The target is a polymerase/histidinol phosphatase N-terminal domain-containing protein from Archaeoglobi.

Target sequence: MIDLHIHSNYSDGQGSVEEIARRAKERGLKAIAIVDHSIELPFGLTEKKARMREIEIENAASLYGIKIYSGIECSINAAGEIVLPDFDFDFIIASVHEFVYGQAYYERVIRCLESHDVDVLGHPFSPLFGFDGRLAEMDEKLLDVVEERGVAVELNSSHKSPQDEFLQLCRDRKIAYSIGSDAHSLSGVGEVGWSVEKAKRYMAGAKLFTP

Starting minibinder sequence: MEDEEDEDLEDVAARAIVILTMAGLAGAAAEVWDIEREAKTPEEKRRAKREIRRMRRELREEVRREER

Modelled complex:
Amino acid sequence: MIDLHIHSNYSDGQGSVEEIARRAKERGLKAIAIVDHSIELPFGLTEKKARMREIEIENAASLYGIKIYSGIECSINAAGEIVLPDFDFDFIIASVHEFVYGQAYYERVIRCLESHDVDVLGHPFSPLFGFDGRLAEMDEKLLDVVEERGVAVELNSSHKSPQDEFLQLCRDRKIAYSIGSDAHSLSGVGEVGWSVEKAKRYMAGAKLFTP
Amino acid sequence: MEDEEDEDLEDVAARAIVILTMAGLAGAAAEVWDIEREAKTPEEKRRAKREIRRMRRELREEVRREER
């Protein structure tokens, strides 16, 4: 069992890296990722914070005997751009964090994936960020880019994203996937039940992303 | 929306702060931050969640109006 999307107090999460690692150990997780928001947000993970967080990750991994990946969640702006501090992360999640619909949603995501080395597309088509206006032709174009760029689609338990309609398309193509809670509280760490259920239903034979 | 009824206040607030900040509404994001940190009792937390959800809903409606 893994959880590759957990926020710490290095951005907007509640728990310290050590508290998150302890919770993960208690829940029997074999690997987790600390994935804080990037510097588009005022509380985001600066280069200095990333260096400090890395020390805490190394200490917590040693203390609890679990694998802890170092990641970052970037916000995809209207131009399809993301911002990264100067740090060597194990992986990068890019996500839409605005109310945006239809064609405009697809265009910013596709532009982002074509222009940047993104590992995971975070909570795609999230109903919690108000996604609406699904376009069948654009789903296919997005998946062409996802496959070409080697991007994993995140199955996000907090957002319950993406929808079954999109997952059916992923199944046919064997799209790589990632599992994440998107926890901001300690109680949410390892709460990936929705993601695991969807992976069993739609992602059989596809590659489970690991950094 | 059914998915949000069982969420912890911290998760509700975090999501709202992100979307409000990305919309350029730093003052509203700061208000959400204060609301979340001031709520202590279960009843206060329930009220805080309702207020934060209202703020997010208002932004969503504004965005939809502007798309026309």

All structures and effects on binding described here are computed predictions rather than measurements.

Variant R64M has a predicted target affinity similar to that of the starting design, which serves as the template until a variant improves on it. The substitution replaces a positive charge in binder helix 3 with a flexible, nonpolar side chain. Neither sequence docks reliably, so no contacts can be assigned, and Arg64 stays.

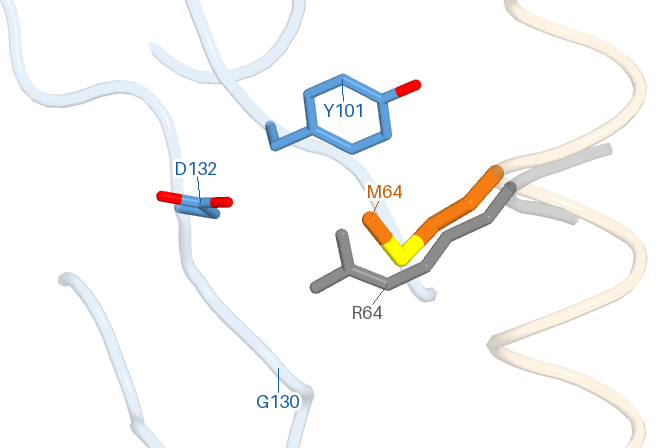
R64M near target Tyr101, Gly130 and Asp132, with the old side chain in gray, the new one in orange and target residues in blue. These views use one predicted model apiece and draw its polar contacts as dashes; only those that persist from model to model count as bonds in the text.

Were the binder to take on R64Y/E67D, the predicted result would be essentially no change in binding. An aromatic ring and a shorter acid, about a turn apart in helix 3, still leave the binder without a defined position on the target. The template is kept.

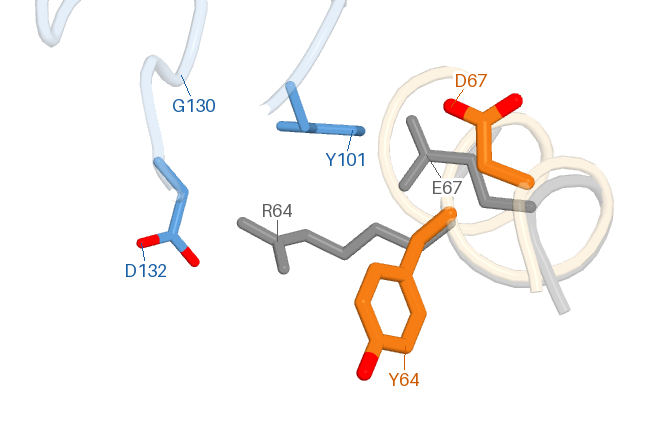
R64Y/E67D with target Tyr101, Gly130 and Asp132.

A14L/R15L is predicted to be unfavorable for binding. The adjacent leucines add nonpolar bulk to helix 1 and remove a charge. Docking is uncertain before and after, so contacts cannot explain the decline, and the pair is discarded.

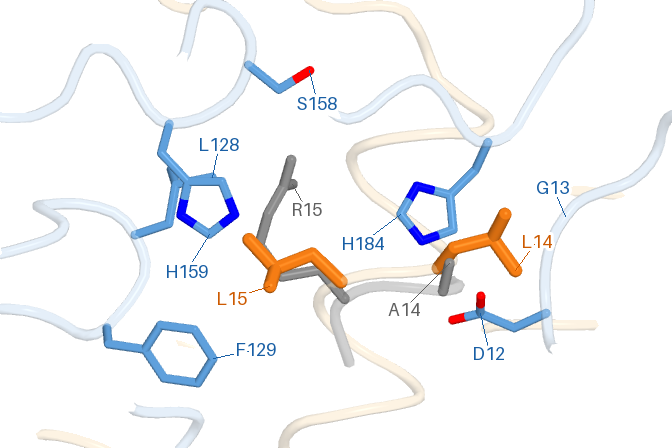
A14L/R15L with target Asp12, Gly13, Leu128, Phe129, Ser158, His159 and His184.

Variant R15S has about the same modelled affinity as the template. Shortening this helix 1 side chain to a small hydroxyl yields no settled complex, and the variant is not adopted. Since the arginine can be lost at little cost here, the preceding decline may stem from the leucines themselves.

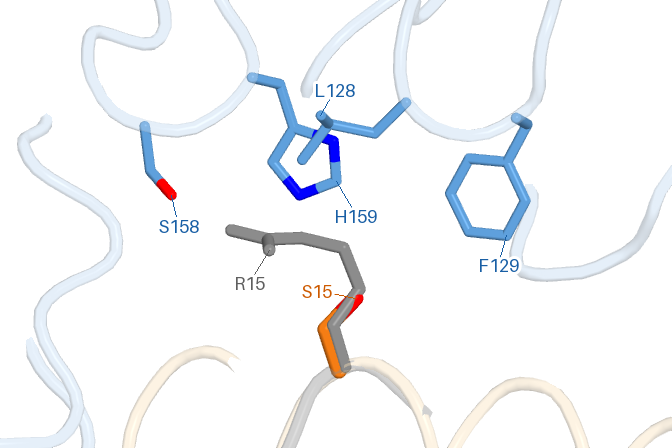
R15S with target Leu128, Phe129, Ser158 and His159.

With D8N/A14I, the expected result is a loss of binding. Asn8 neutralizes an acid in the N-terminal loop, and Ile14 puts a β-branched side chain into helix 1. The placement remains unresolved and the variant is dropped. Both variants that enlarge Ala14 fare worse, which suggests a preference for a small residue, although each carries a second substitution.

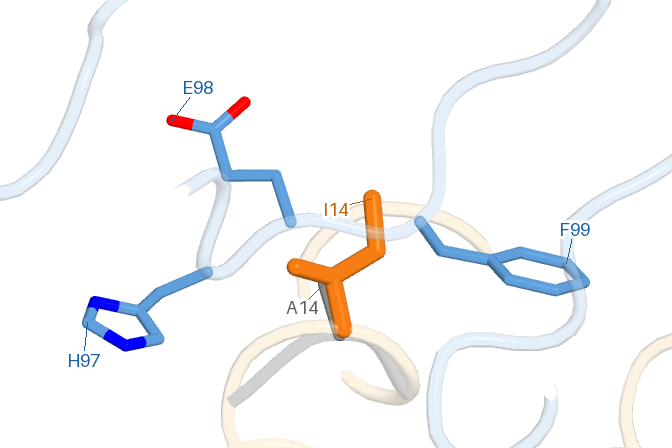
A14I with target His97, Glu98 and Phe99, the old binder superimposed on the new pose.

E7D/R15Y has no appreciable effect on predicted binding. It shortens a loop acid and introduces an aromatic ring into helix 1, without producing a dependable interface. Bulk at position 15 thus appears tolerated in this background, but the template is unchanged.

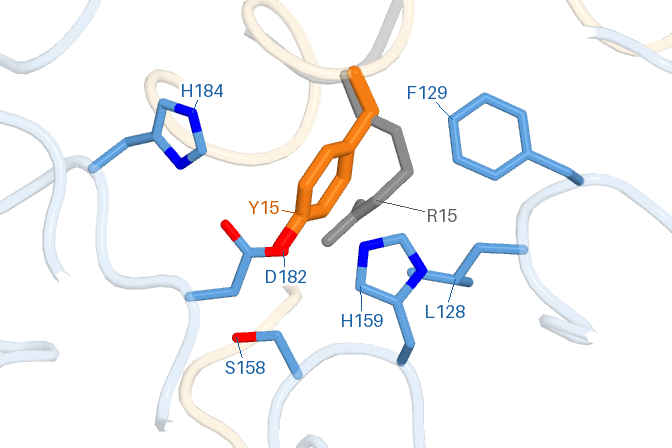
R15Y with target Leu128, Phe129, Ser158, His159, Asp182 and His184.

Variant V18A/R60S has lower predicted affinity than the template and is rejected. Both substitutions shrink a side chain, in helices 1 and 3 respectively. They may remove surface useful for packing, but there is no trustworthy complex in which to check this.

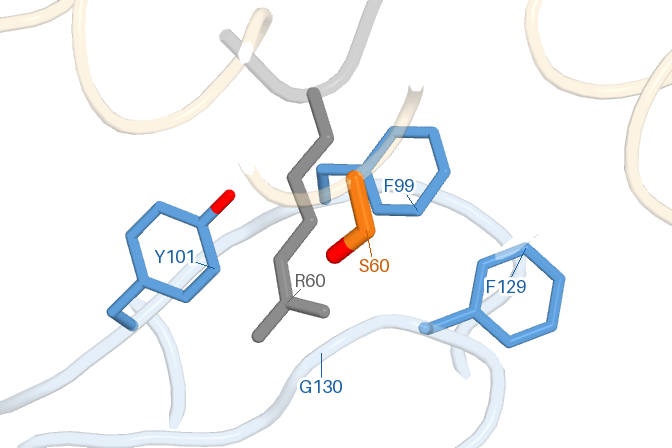
R60S with target Phe99, Tyr101, Phe129 and Gly130.

Introducing V18Q/E67P is likewise expected to weaken binding. Glutamine makes a nonpolar site in helix 1 polar, while proline may fray the end of helix 3. Docking stays ambiguous and neither is retained. The two declines involving Val18 are consistent with a need for its hydrophobic side chain, without isolating it.

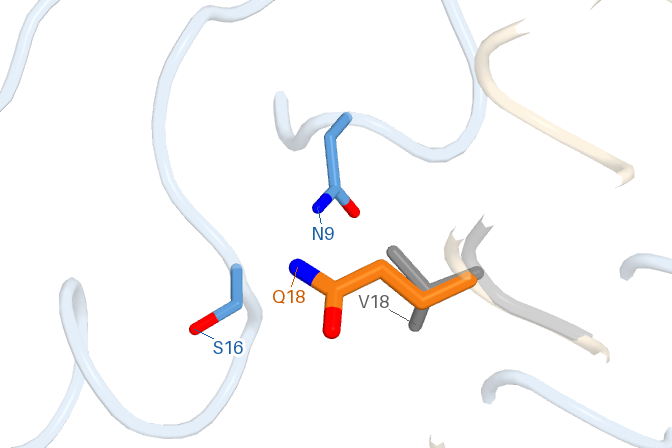
V18Q with target Asn9 and Ser16, the old binder superimposed on the new pose.

W33I/L59M is roughly neutral for predicted binding. A large ring in helix 2 becomes a smaller aliphatic group, and a leucine in helix 3 becomes the more flexible methionine. These hydrophobic exchanges do not settle the binder on the target and are set aside.

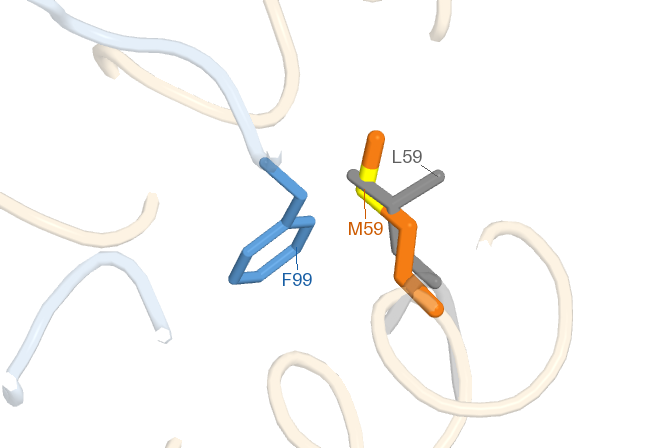
L59M with target Phe99.

Variant E7N/I19S has lower computed affinity than the template. It removes a charge from the N-terminal loop and a hydrophobic side chain from helix 1. Either loss could matter, as there are no reliable contacts to distinguish them, and both original residues stay.

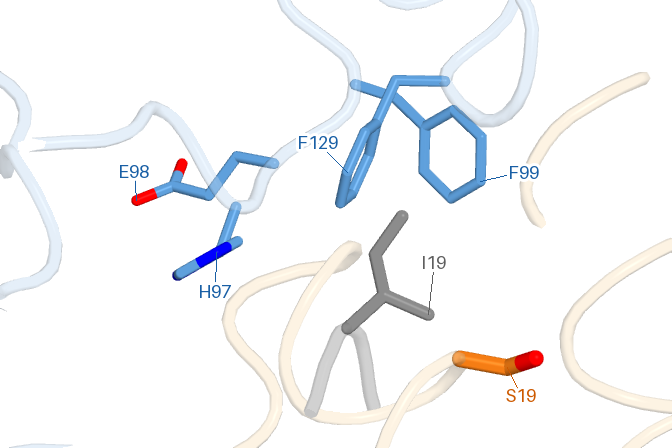
I19S with target His97, Glu98, Phe99 and Phe129.

Were the binder to take on A23H, the predicted result would be an improvement in binding. The complex now has a well-defined arrangement, in which His23 of helix 1 lies against target Glu98 and Phe99 and hydrogen-bonds to the Phe99 backbone. Histidine offers both a flat packing surface and polar ring nitrogens, a combination that plausibly anchors the helix to this target loop as a methyl group cannot. This variant becomes the template.

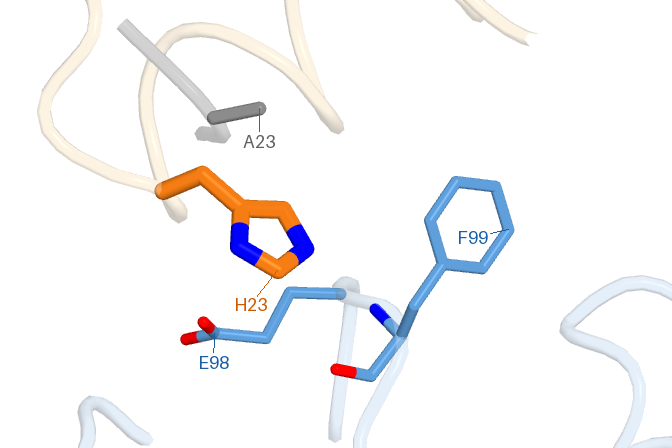
A23H with target Glu98 and Phe99.

H23L is predicted to be strongly unfavorable. The defined complex disappears, and with it the packing against target Glu98 and Phe99 and the backbone hydrogen bond. Leucine is comparable to histidine in size but has neither a ring nor polar side-chain atoms. Taken with the alanine result, this implies that filling the space is insufficient and that ring shape, hydrogen bonding or both matter. His23 is retained.

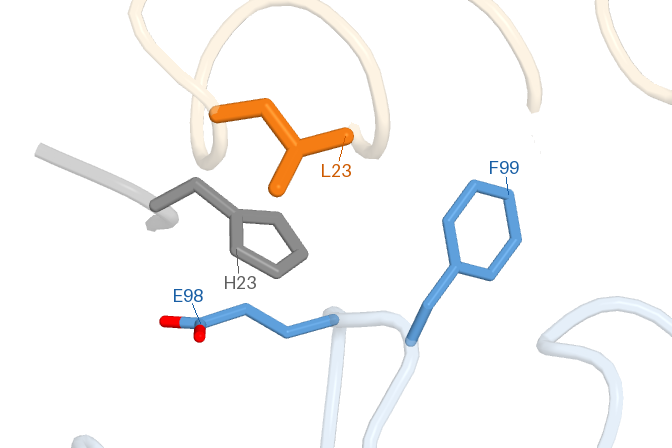
H23L with target Glu98 and Phe99.

Variant R56Y/R60L has a predicted affinity close to that of the template. Both helix 3 arginines rest against target Phe99, as do their replacements, and Tyr56 adds a hydrogen bond to the target Leu128 backbone. Binder Asp3, Arg15 and Ile19 gain contacts with target Lys160, Phe129 and His97, respectively, but binder Arg64 loses its salt bridge to target Asp132. The gains and the loss may offset each other, and the pair is not carried forward.

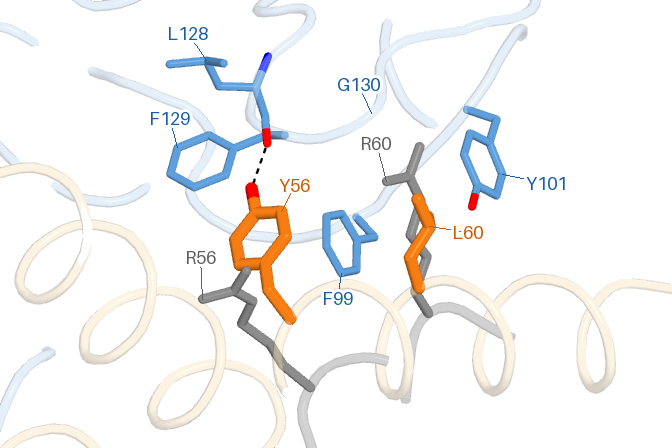
R56Y/R60L with target Phe99, Tyr101, Leu128, Phe129 and Gly130.

With E10Q/R60Y, the expected result is improved binding. Glu10 in helix 1 has no persistent target contact, whereas Gln10 hydrogen-bonds to the backbone of target Asp12 and packs against Gln14, His184 and Ser185. A neutral amide, which can donate hydrogen bonds, may suit the neighborhood of Asp12 better than a carboxylate. In helix 3, Tyr60 keeps the contact with target Phe99 and extends it to Gly130, where the absence of a side chain could accommodate a flat ring.

Binder Glu7 also gains a hydrogen bond to target Ser158, while binder Asp8 packs against target Ser185 and binder Asp11 hydrogen-bonds to it. The benefit cannot be assigned to either substitution alone, and both enter the template.

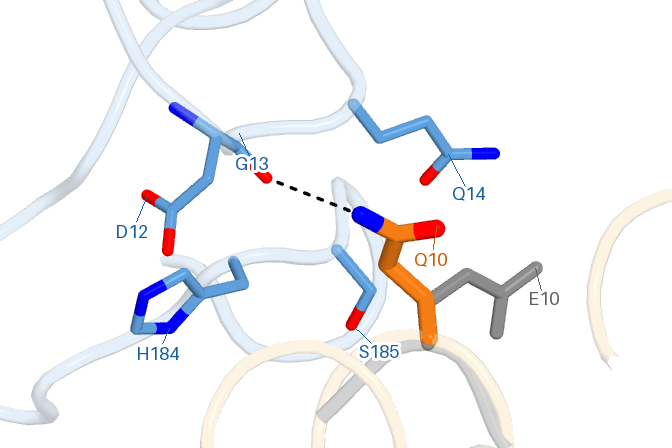
E10Q with target Asp12, Gly13, Gln14, His184 and Ser185, the old binder superimposed on the new pose.

D3E/I17V is favorable for predicted binding. In the N-terminal loop, Asp3 makes no lasting contact, but the longer Glu3 reaches target Leu128. In helix 1, Val17 preserves the contact that isoleucine makes with target Phe43, despite being one carbon smaller. Binder Met1, Arg15 and Ile19 pick up contacts with target Leu128, His159 and His97, respectively. Added reach in the loop, a slight reseating of the helix or both could account for the gain, and the pair joins the template.

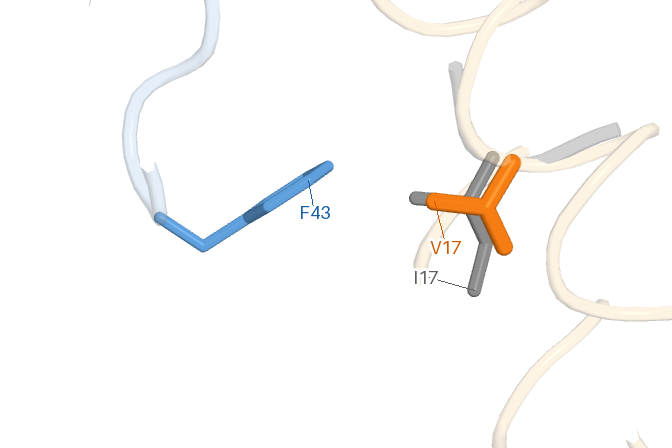
I17V with target Phe43.

Variant D8S/M22S has much lower predicted affinity than the template. Met22 in helix 1 fits against target Leu41, Ser75 and His97, and serine trades that packing for a hydrogen bond to the His97 backbone. In the loop, Asp8 touches target Ser185 and hydrogen-bonds to Ser187, whereas Ser8 only hydrogen-bonds to Ser185. Binder Met1 also loses target Pro127, and binder Glu4 loses its packing and salt bridge with target Lys160.

The new hydrogen bonds apparently cannot make up for the lost packing and a looser N-terminus, although the share due to each substitution is unknown. The variant is discarded.

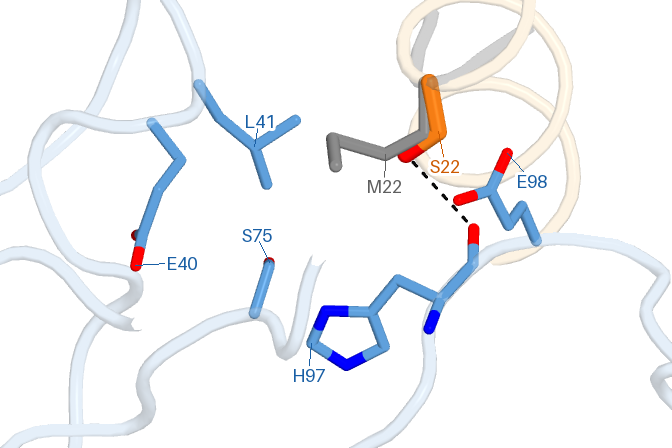
M22S with target Glu40, Leu41, Ser75, His97 and Glu98.

Were the binder to take on I19V/M22Y, the predicted result would be a loss of binding. Val19 keeps the isoleucine's contacts with target Glu98, Phe99 and Phe129 but no longer reaches His97. Tyr22 retains the methionine's partners, target Leu41, Ser75 and His97, and adds a hydrogen bond to Ser75, yet binder Val18 loses contact with Leu41. The rigid ring may shift helix 1, the shorter valine may leave a gap, or both. The template is kept.

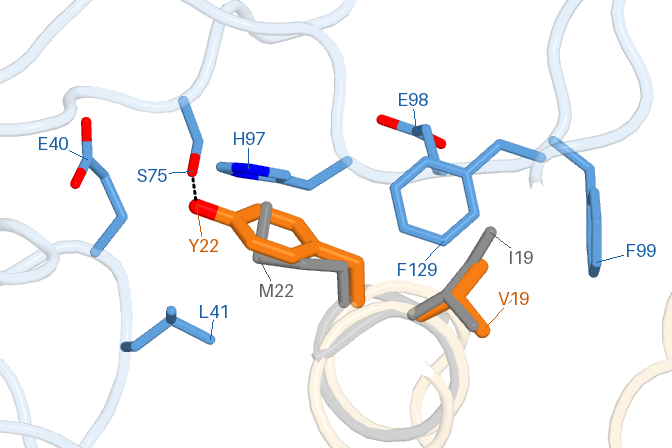
I19V/M22Y with target Glu40, Leu41, Ser75, His97, Glu98, Phe99 and Phe129.

The best design overall carries D3E/E10Q/I17V/A23H/R60Y. It has a confidently modelled interface and is predicted to bind far better than the starting design.

Final sequence: MEEEEDEDLQDVAARAVVILTMHGLAGAAAEVWDIEREAKTPEEKRRAKREIRRMRRELYEEVRREER

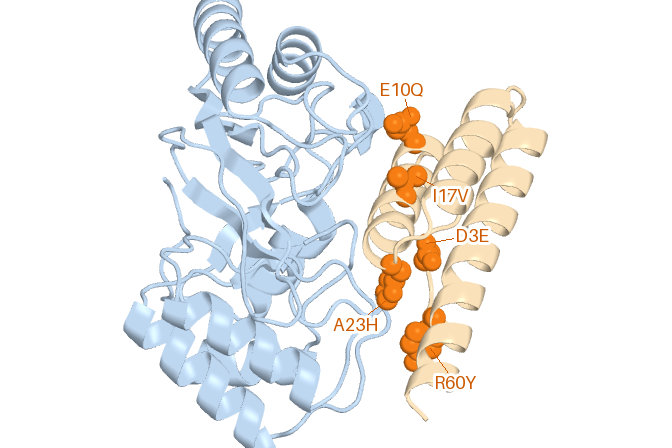
The whole final complex, with the target in pale blue, the binder in pale orange and side chains that differ from the start as orange spheres.

The predictions favor a binder whose first helix presents a nonpolar face ending in a ring that can hydrogen-bond. The clearest evidence is for His23 against target Glu98 and Phe99, where neither alanine nor leucine yields a defined complex. Along the same helix, binder Val17 meets target Phe43, Val18 meets His37, Leu41 and His97, Ile19 spans His97 to Phe99 and Phe129, and Met22 meets Leu41, Ser75 and His97. Medium-sized hydrophobic side chains appear to suit these sites, as does a small one at binder position 14, beside target His184.

Helix 3 covers target Phe99 with binder Arg56, Leu59, Tyr60 and Val63. Positions 56 and 60 accept more than one kind of side chain with substantial nonpolar surface, and Tyr60 belongs to a favorable pair. Binder Arg64 adds a salt bridge to target Asp132 and, with Glu67, lies against target Tyr101.

Toward the N-terminus, the modelled interface is more polar. Binder Glu4 pairs with target Lys160, and binder Glu7, Asp8 and Asp11 hydrogen-bond to target Ser158, Ser187 and Ser185, respectively. A neutral amide at binder position 10 and a longer acid at position 3 each accompany a predicted gain.

The predictions argue most directly against replacing His23 with an aliphatic residue. On the weaker evidence of paired substitutions, they also disfavor enlarging Ala14, making Val18 or Ile19 smaller or polar, removing the acid at position 8, and exchanging Met22 for serine or tyrosine, even when the exchange adds a hydrogen bond.